# Reviewing substitutions in a minibinder against NapD

The site on the chaperone NapD poses a mixed chemical problem. Its strands expose hydrophobic side chains beside acidic and polar ones, along with backbone groups available for hydrogen bonding. A binder has to cover the greasy parts without leaving the polar ones buried and unpaired.

Target sequence: MREPDRTPIQRRDILTGKLKQDSGGESRFLHISSAIVTARPDRAADLARHFATLPGTEVHAVQGAKIVLVLEGASVGEIRQPHGAISVMEGVFSANLVFEQILPADEREALS

Starting minibinder, 87 residues: SFDKNNFPLTVKDKNGNIIERLTTYKELERWAKKYGLSAEYLLRILEKQDGRPATIQFMDKKKKGRDLAFIKDSNGEIIAAFVYRPQ

Backbone model:
Amino acid sequence: MREPDRTPIQRRDILTGKLKQDSGGESRFLHISSAIVTARPDRAADLARHFATLPGTEVHAVQGAKIVLVLEGASVGEIRQPHGAISVMEGVFSANLVFEQILPADEREALS
Amino acid sequence: SFDKNNFPLTVKDKNGNIIERLTTYKELERWAKKYGLSAEYLLRILEKQDGRPATIQFMDKKKKGRDLAFIKDSNGEIIAAFVYRPQ
Repeated sequence: MREPDRTPIQRRDILTGKLKQDSGGESRFLHISSAIVTARPDRAADLARHFATLPGTEVHAVQGAKIVLVLEGASVGEIRQPHGAISVMEGVFSANLVFEQILPADEREALS
Repeated sequence: SFDKNNFPLTVKDKNGNIIERLTTYKELERWAKKYGLSAEYLLRILEKQDGRPATIQFMDKKKKGRDLAFIKDSNGEIIAAFVYRPQ
């Protein structure tokens, strides 16, 4: 077991904001979850439009009161944070993660 | 393990054409490996469907160049989605 990622202090402390390059972990693995959001039917279209603007979030279906999302990020925390935020938005009754994946970010590594 | 009712698992391309019928766990395992998926995890998702046959529907490429697939129940309702690596 090589050094666990205990603290991203140096990378987070530089928090440059110029580029999204605190990506040491991001460049190696991609965390992907699908979620089904149940929302007020009269809010579902607006919520889906809003969700589509969030980073790492894609809307793939709106079926009545249900919105099918895919969330992606470089860590499980990058999935849990937007998932939690969506879950408490006005008009959202629930947001359930229904599939979780971890994929290599590099296609060469995925083929090996 | 004893989920014969989840088979055959039908795989459809983006146009709805059946491109695979997976009839055993061993076939599912070989298929899943080609796409970077765990056969055991897929069966766990399918168990929630009362052992009814399910469909995997491949979709057009989405944002960031990754392909997407839906897992649908026997009524055509989407119960999960995943991305995969093309073979």

All structures and binding effects here are computed predictions, not experimental findings. Each mutant is made from the best design so far, the incumbent, and compared with it.

## R44K

Binder R44, in helix 2, makes no steady contact with NapD. Should R44K be adopted, the target is predicted to be held about equally tightly, so the starting design remains the incumbent. The lysine finds no lasting partner either. Although the pose shifts, exchanging positive residues outside the interface probably matters little.

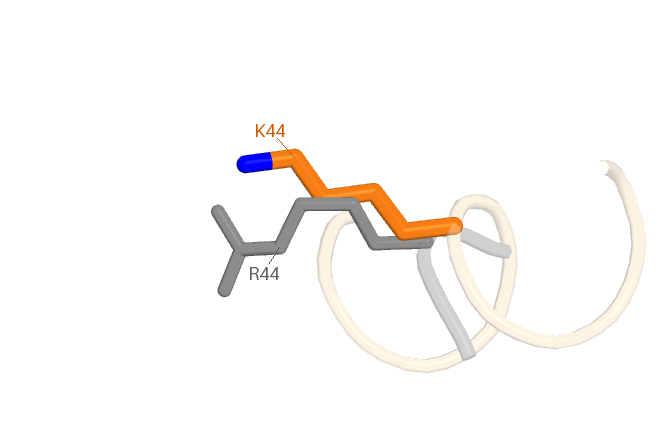
R44K, with the old binder laid onto the new pose, the old side chain gray and the new one orange; target residues, blue in other close-ups, are too distant to be drawn. Each close-up shows one of several predicted models, with close polar atoms joined by dashes; some don't hold up in repeat predictions, and the text doesn't count them.

## L68S/A81H

Binder L68, in strand 5, rests against target H60, while A81, in strand 6, makes a backbone hydrogen bond to target S34. In the L68S/A81H mutant, predicted recognition of the target is better, and it becomes the incumbent.

The serine only grazes target H60, but the histidine hydrogen-bonds to target S34 and lies against S34, H60 and V68. In the shifted pose, helix 2 loses its packing against target F99. A polar ring plausibly suits the mixed surface around target S34, though neither substitution can be credited alone.

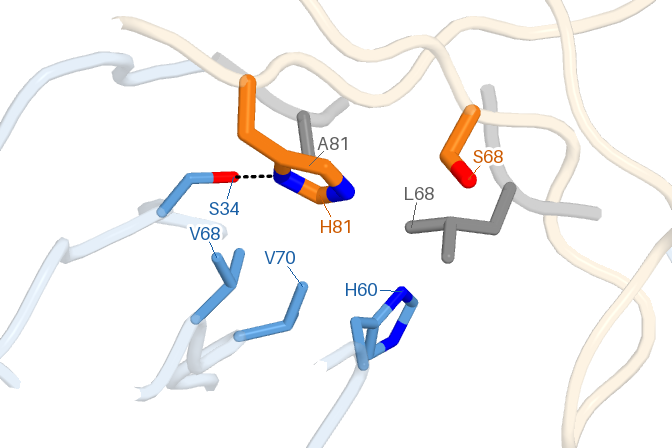
A81H and L68S with target S34, H60, V68 and V70.

## I18V/H81A

Binder I18 lies in a loop without steady target contact, and H81 touches target S34, H60 and V68. Carrying I18V/H81A, the binder is expected to bind much like the incumbent, which stays.

The alanine makes just a backbone hydrogen bond to target S34, while binder Y41 and L42 regain target F99. That recovery may offset the lost ring contacts, so the histidine appears dispensable in this background.

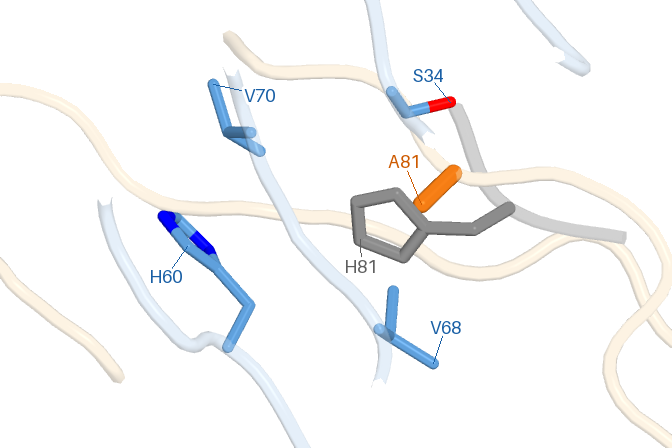
H81A with target S34, H60, V68 and V70.

## H81N/V83Y

Both positions lie in binder strand 6, where H81 meets target S34, H60 and V68, and V83 leans on target F99. Applied to the incumbent, H81N/V83Y disfavors modelled binding and is not kept.

The asparagine hydrogen-bonds to target S34 and H60. The tyrosine reaches target I32, V70 and L103 and hydrogen-bonds to E58 and H60. However, the pose moves, and binder R66 loses its salt bridge to target E72. The bulky ring may displace useful interactions, but the asparagine could share the blame.

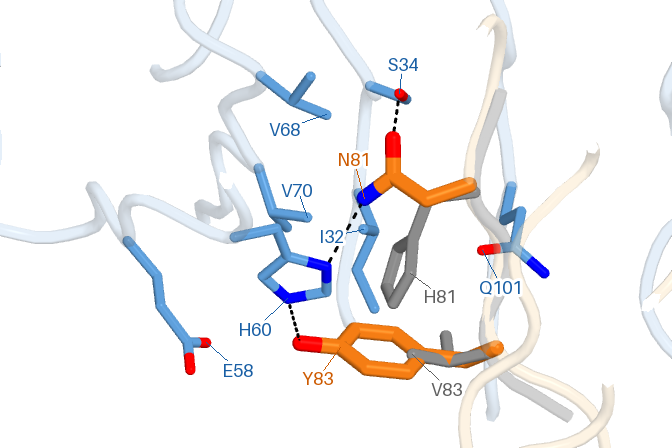
H81N and V83Y, with the old binder laid onto the new pose, among target I32, S34, E58, H60 and V70.

## I79V/V83L

In binder strand 6, I79 brushes target I36 and K66, and V83 contacts target F99. Put simply, I79V/V83L is predicted to make this binder stick less tightly, and the incumbent stands.

Both new residues make only glancing contacts, the valine with target I36 and V98, the leucine around target I32 and F99. As the pose shifts, binder R66 parts from target E72, and binder F70 from target A61 and V68. These losses may contribute, but cannot be assigned to either substitution.

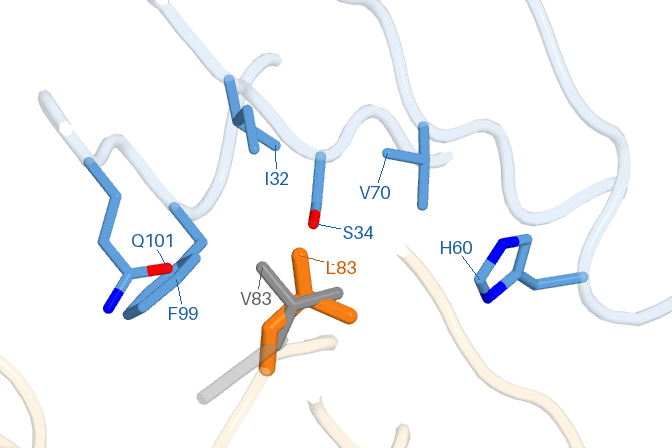
V83L with target I32, S34, H60, V70, F99 and Q101.

## K64R/H81P

Binder loop residue K64 forms salt bridges with target E58 and E72, while H81 sits against target S34, H60 and V68. Computed assessment of K64R/H81P places it far below the incumbent, and it is dropped.

No reliable pose emerges, so there are no contacts to interpret. Arginine preserves the charge, whereas proline removes a backbone NH and fits poorly in a strand. On chemical grounds, proline is the likelier cause.

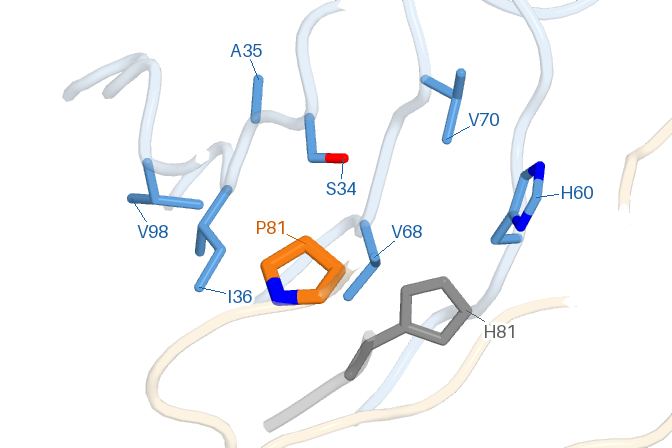
H81P with target S34, A35, I36, H60, V68, V70 and V98.

## Y41Q/K64R

Binder Y41, in helix 2, hydrogen-bonds to the backbone of target V98, and K64 pairs with target E58 and E72. Should Y41Q/K64R be adopted, the target is expected to be held far more tightly. This mutant becomes the incumbent.

The glutamine lies against target F99 and E100 and hydrogen-bonds to the E100 backbone, while the arginine keeps the salt bridge to target E58. Binder L42 and I45 return to target F99, and binder A80 meets target V98. A slimmer residue at 41 may let the helix settle, though the gain belongs to the pair. Arginine at 64 is evidently acceptable, which strengthens the case against proline in the previous mutant.

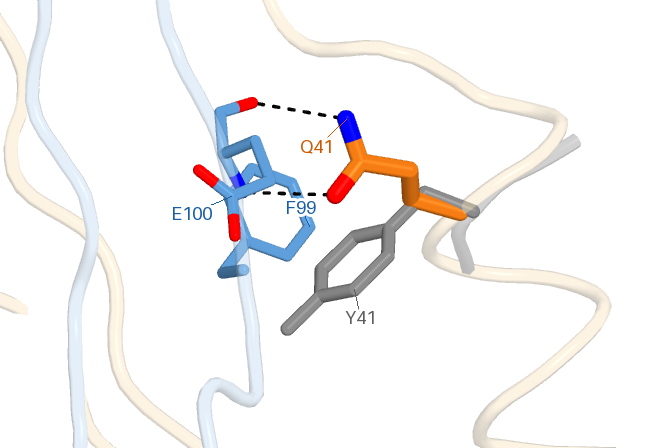
Y41Q, with the old binder laid onto the new pose, beside target F99 and E100.

## S68L/V83L

Binder S68 skims target H60, while V83 touches target I32 and makes a backbone hydrogen bond to target Q101. In the S68L/V83L mutant, modelled recognition is essentially unchanged, so the incumbent is retained.

Binder L68 sits more fully against target H60, and L83 keeps the backbone bond but loses target I32. Binder K63 gains contact with target E58 and H60 as binder R66 gives up its salt bridges to target E58 and E72. The gains and losses may cancel.

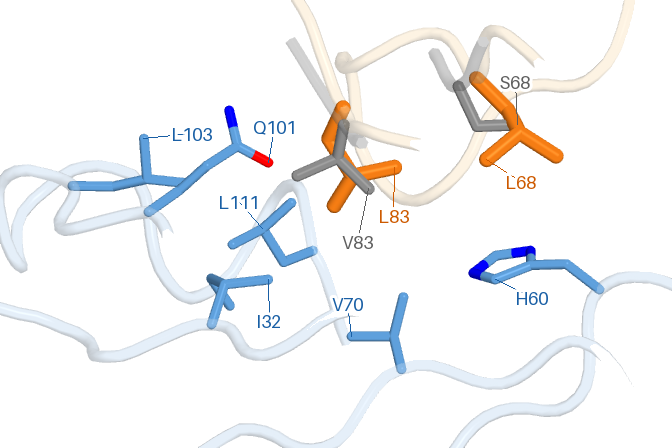
V83L and S68L with target I32, H60, V70, Q101 and L103.

## L37H/R66L

Binder loop residue L37 rests on target F99, and R66, in strand 5, forms salt bridges with target E58 and E72. Carrying L37H/R66L, the design is predicted to be a far weaker binder than the incumbent and is set aside.

The histidine leaves target F99 for a hydrogen bond to Q101, and the leucine hardly reaches the target glutamates. Losing a hydrophobic contact and a complementary charge together is a plausible explanation, with the share of each unknown.

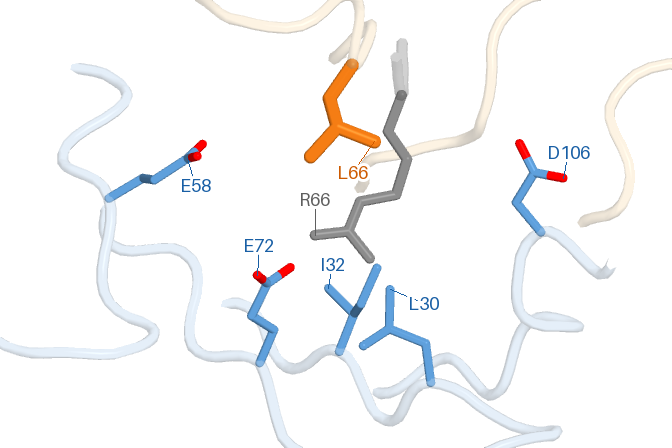
R66L with target L30, I32, E58, E72 and D106.

## F58L/H81P

Binder F58, in strand 3, has no steady target partner. Binder H81 hydrogen-bonds to target S34 and H60 and touches V68. Applied to the incumbent, F58L/H81P is computed to disfavor binding and is not carried forward.

The proline retains a backbone hydrogen bond to target S34 and contacts V68 and V70, but the histidine's side-chain bonds are gone. That loss, or strain in the strand, would fit both proline mutants. An effect of F58L on the binder's fold cannot be excluded.

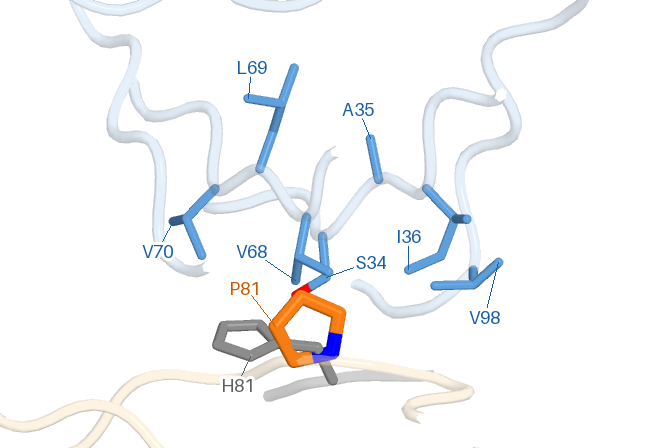
H81P with target S34, A35, I36, V68, L69, V70 and V98.

## L37V/V83L

Binder L37 contacts target F99, while V83 touches target I32 and bonds through its backbone to target Q101. Put simply, L37V/V83L makes the modelled binder stick more tightly, and it becomes the incumbent.

The valine only brushes target F99, and the leucine keeps just the backbone bond, so local contacts do not explain the gain. It may be indirect: binder K63 gains a salt bridge to target E58 and contact with V70, although binder R66 loses its bridges. V83L has now accompanied worse, level and better predictions, so its value depends on context or is masked by its partners.

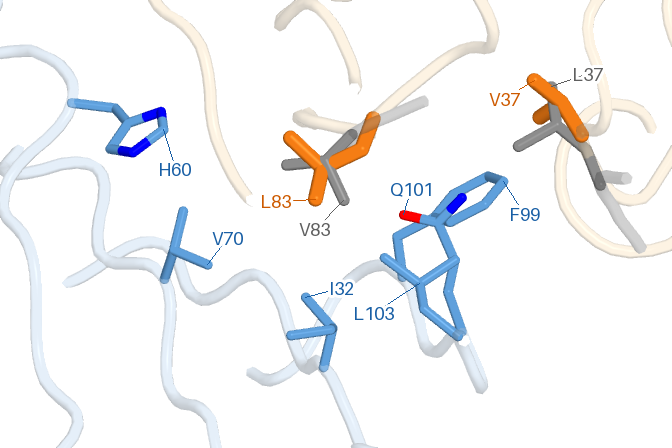
V83L and L37V with target I32, H60, V70, F99, Q101 and L103.

## A80F/F82W

In binder strand 6, A80 lies against target V98 and F82 against target F99. The prediction for A80F/F82W places it about level with the incumbent, which stays.

The larger rings keep those partners, and binder F80 also reaches target M1. Binder Q41 and L42, however, lose target F99. The added bulk seems to trade one set of contacts for another.

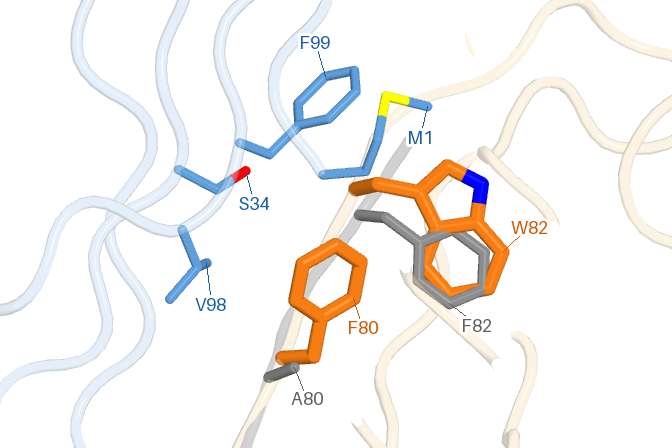
A80F and F82W, with the old binder laid onto the new pose, beside target M1, S34, V98 and F99.

## F70T

Binder F70, in strand 5, covers target A61 and V68. Should F70T be adopted, the target is predicted to be held slightly more tightly, and this mutant becomes the incumbent.

The threonine makes no steady target contact, and binder E77 loses its salt bridge to target K66. The contacts do not explain the small gain, but they suggest the ring is unnecessary here.

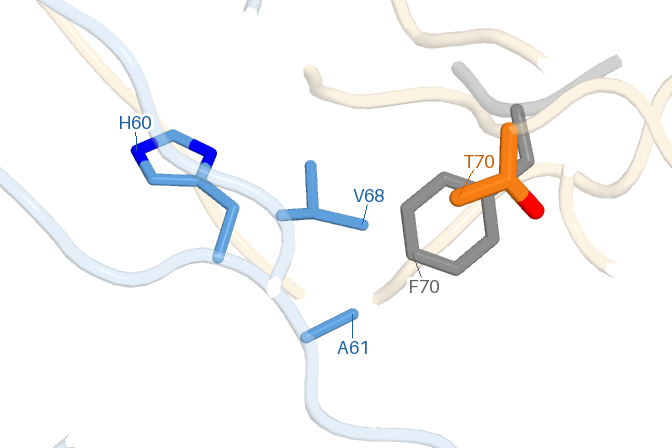
F70T with target H60, A61 and V68.

## K63V/L83P

Binder K63, in strand 4, now lies along target I32 and V70 and forms salt bridges with E58 and E72. Binder L83 makes a backbone hydrogen bond to target Q101. In the K63V/L83P mutant, predicted recognition is poorer, and the incumbent is kept.

The valine touches target I32, H60 and V70 but cannot pair with the acids. The proline meets target F99 and loses the Q101 bond. Either loss of polar bonding could account for the decline.

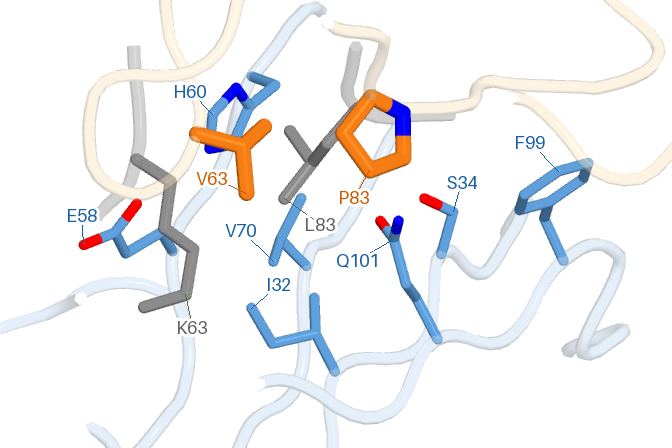
K63V and L83P with target I32, E58, H60, V70, F99 and Q101.

## Q41Y

Binder Q41 rests against target F99 and E100 and hydrogen-bonds to the E100 backbone. Carrying Q41Y, the design is expected to bind slightly more weakly than the incumbent, so glutamine stays.

The tyrosine contacts target V98 and F99 and bonds to the V98 backbone instead, while binder V37, L42 and I45 lose target F99. This isolated change supports a modest preference for glutamine, perhaps because it leaves room for its neighbors. It does not show that Y41Q alone produces the earlier large gain.

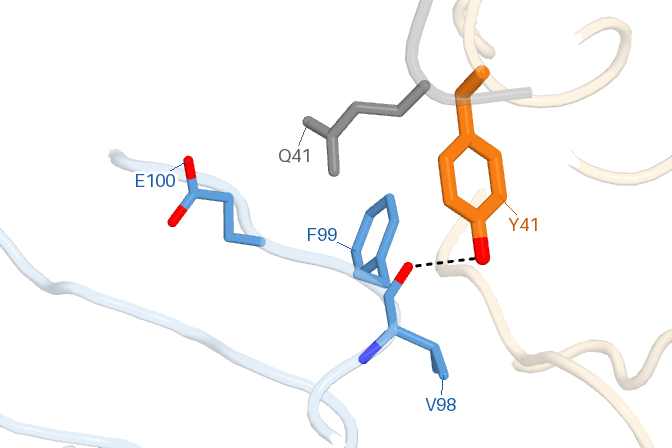
Q41Y with target V98, F99 and E100.

## L37V/Y41Q/K64R/L68S/F70T/A81H/V83L

The best design of the series carries these substitutions. It ranks far above the start in predicted binding, and its interface is modelled with confidence.

Final sequence: SFDKNNFPLTVKDKNGNIIERLTTYKELERWAKKYGVSAEQLLRILEKQDGRPATIQFMDKKKRGRDSATIKDSNGEIIAHFLYRPQ

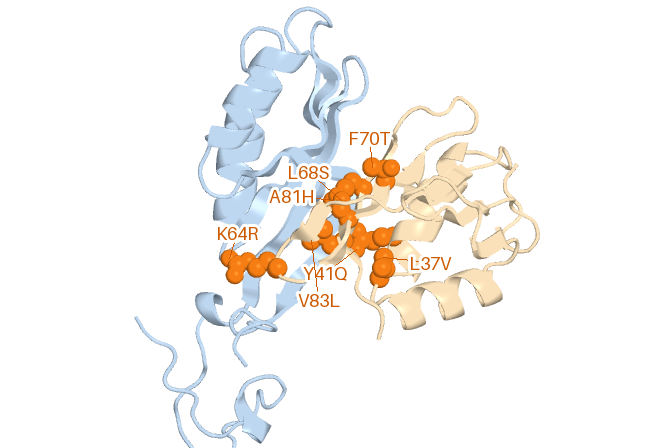
The whole final complex, with the target pale blue, the binder pale orange and side chains that differ from the start as orange spheres.

The predictions favor a hydrophobic cluster around target F99, supplied by binder V37, L42, I45 and F82, with glutamine at 41 reaching the target E100 backbone. They also favor positive side chains facing the target's acids. In the final model, binder K63 pairs with target E58 and E72, binder R64 with target E72, and binder R66 and R85 with target E107. These partners change with the pose, so charge may matter more than any one pairing.

Backbone hydrogen bonds tie binder G76 and I78 to target Q63, binder H81 to target S34, and binder L83 to target Q101. Binder H81 and S68 offer polar partners to target H60, though neither appears essential, and threonine is slightly preferred to phenylalanine at binder position 70. Larger rings at 80 and 82 bring no predicted benefit. On the evidence of paired substitutions, the predictions argue against proline at binder 81 or 83, removing the positive charge at 63 or 66, histidine at 37, and the combinations H81N/V83Y and I79V/V83L.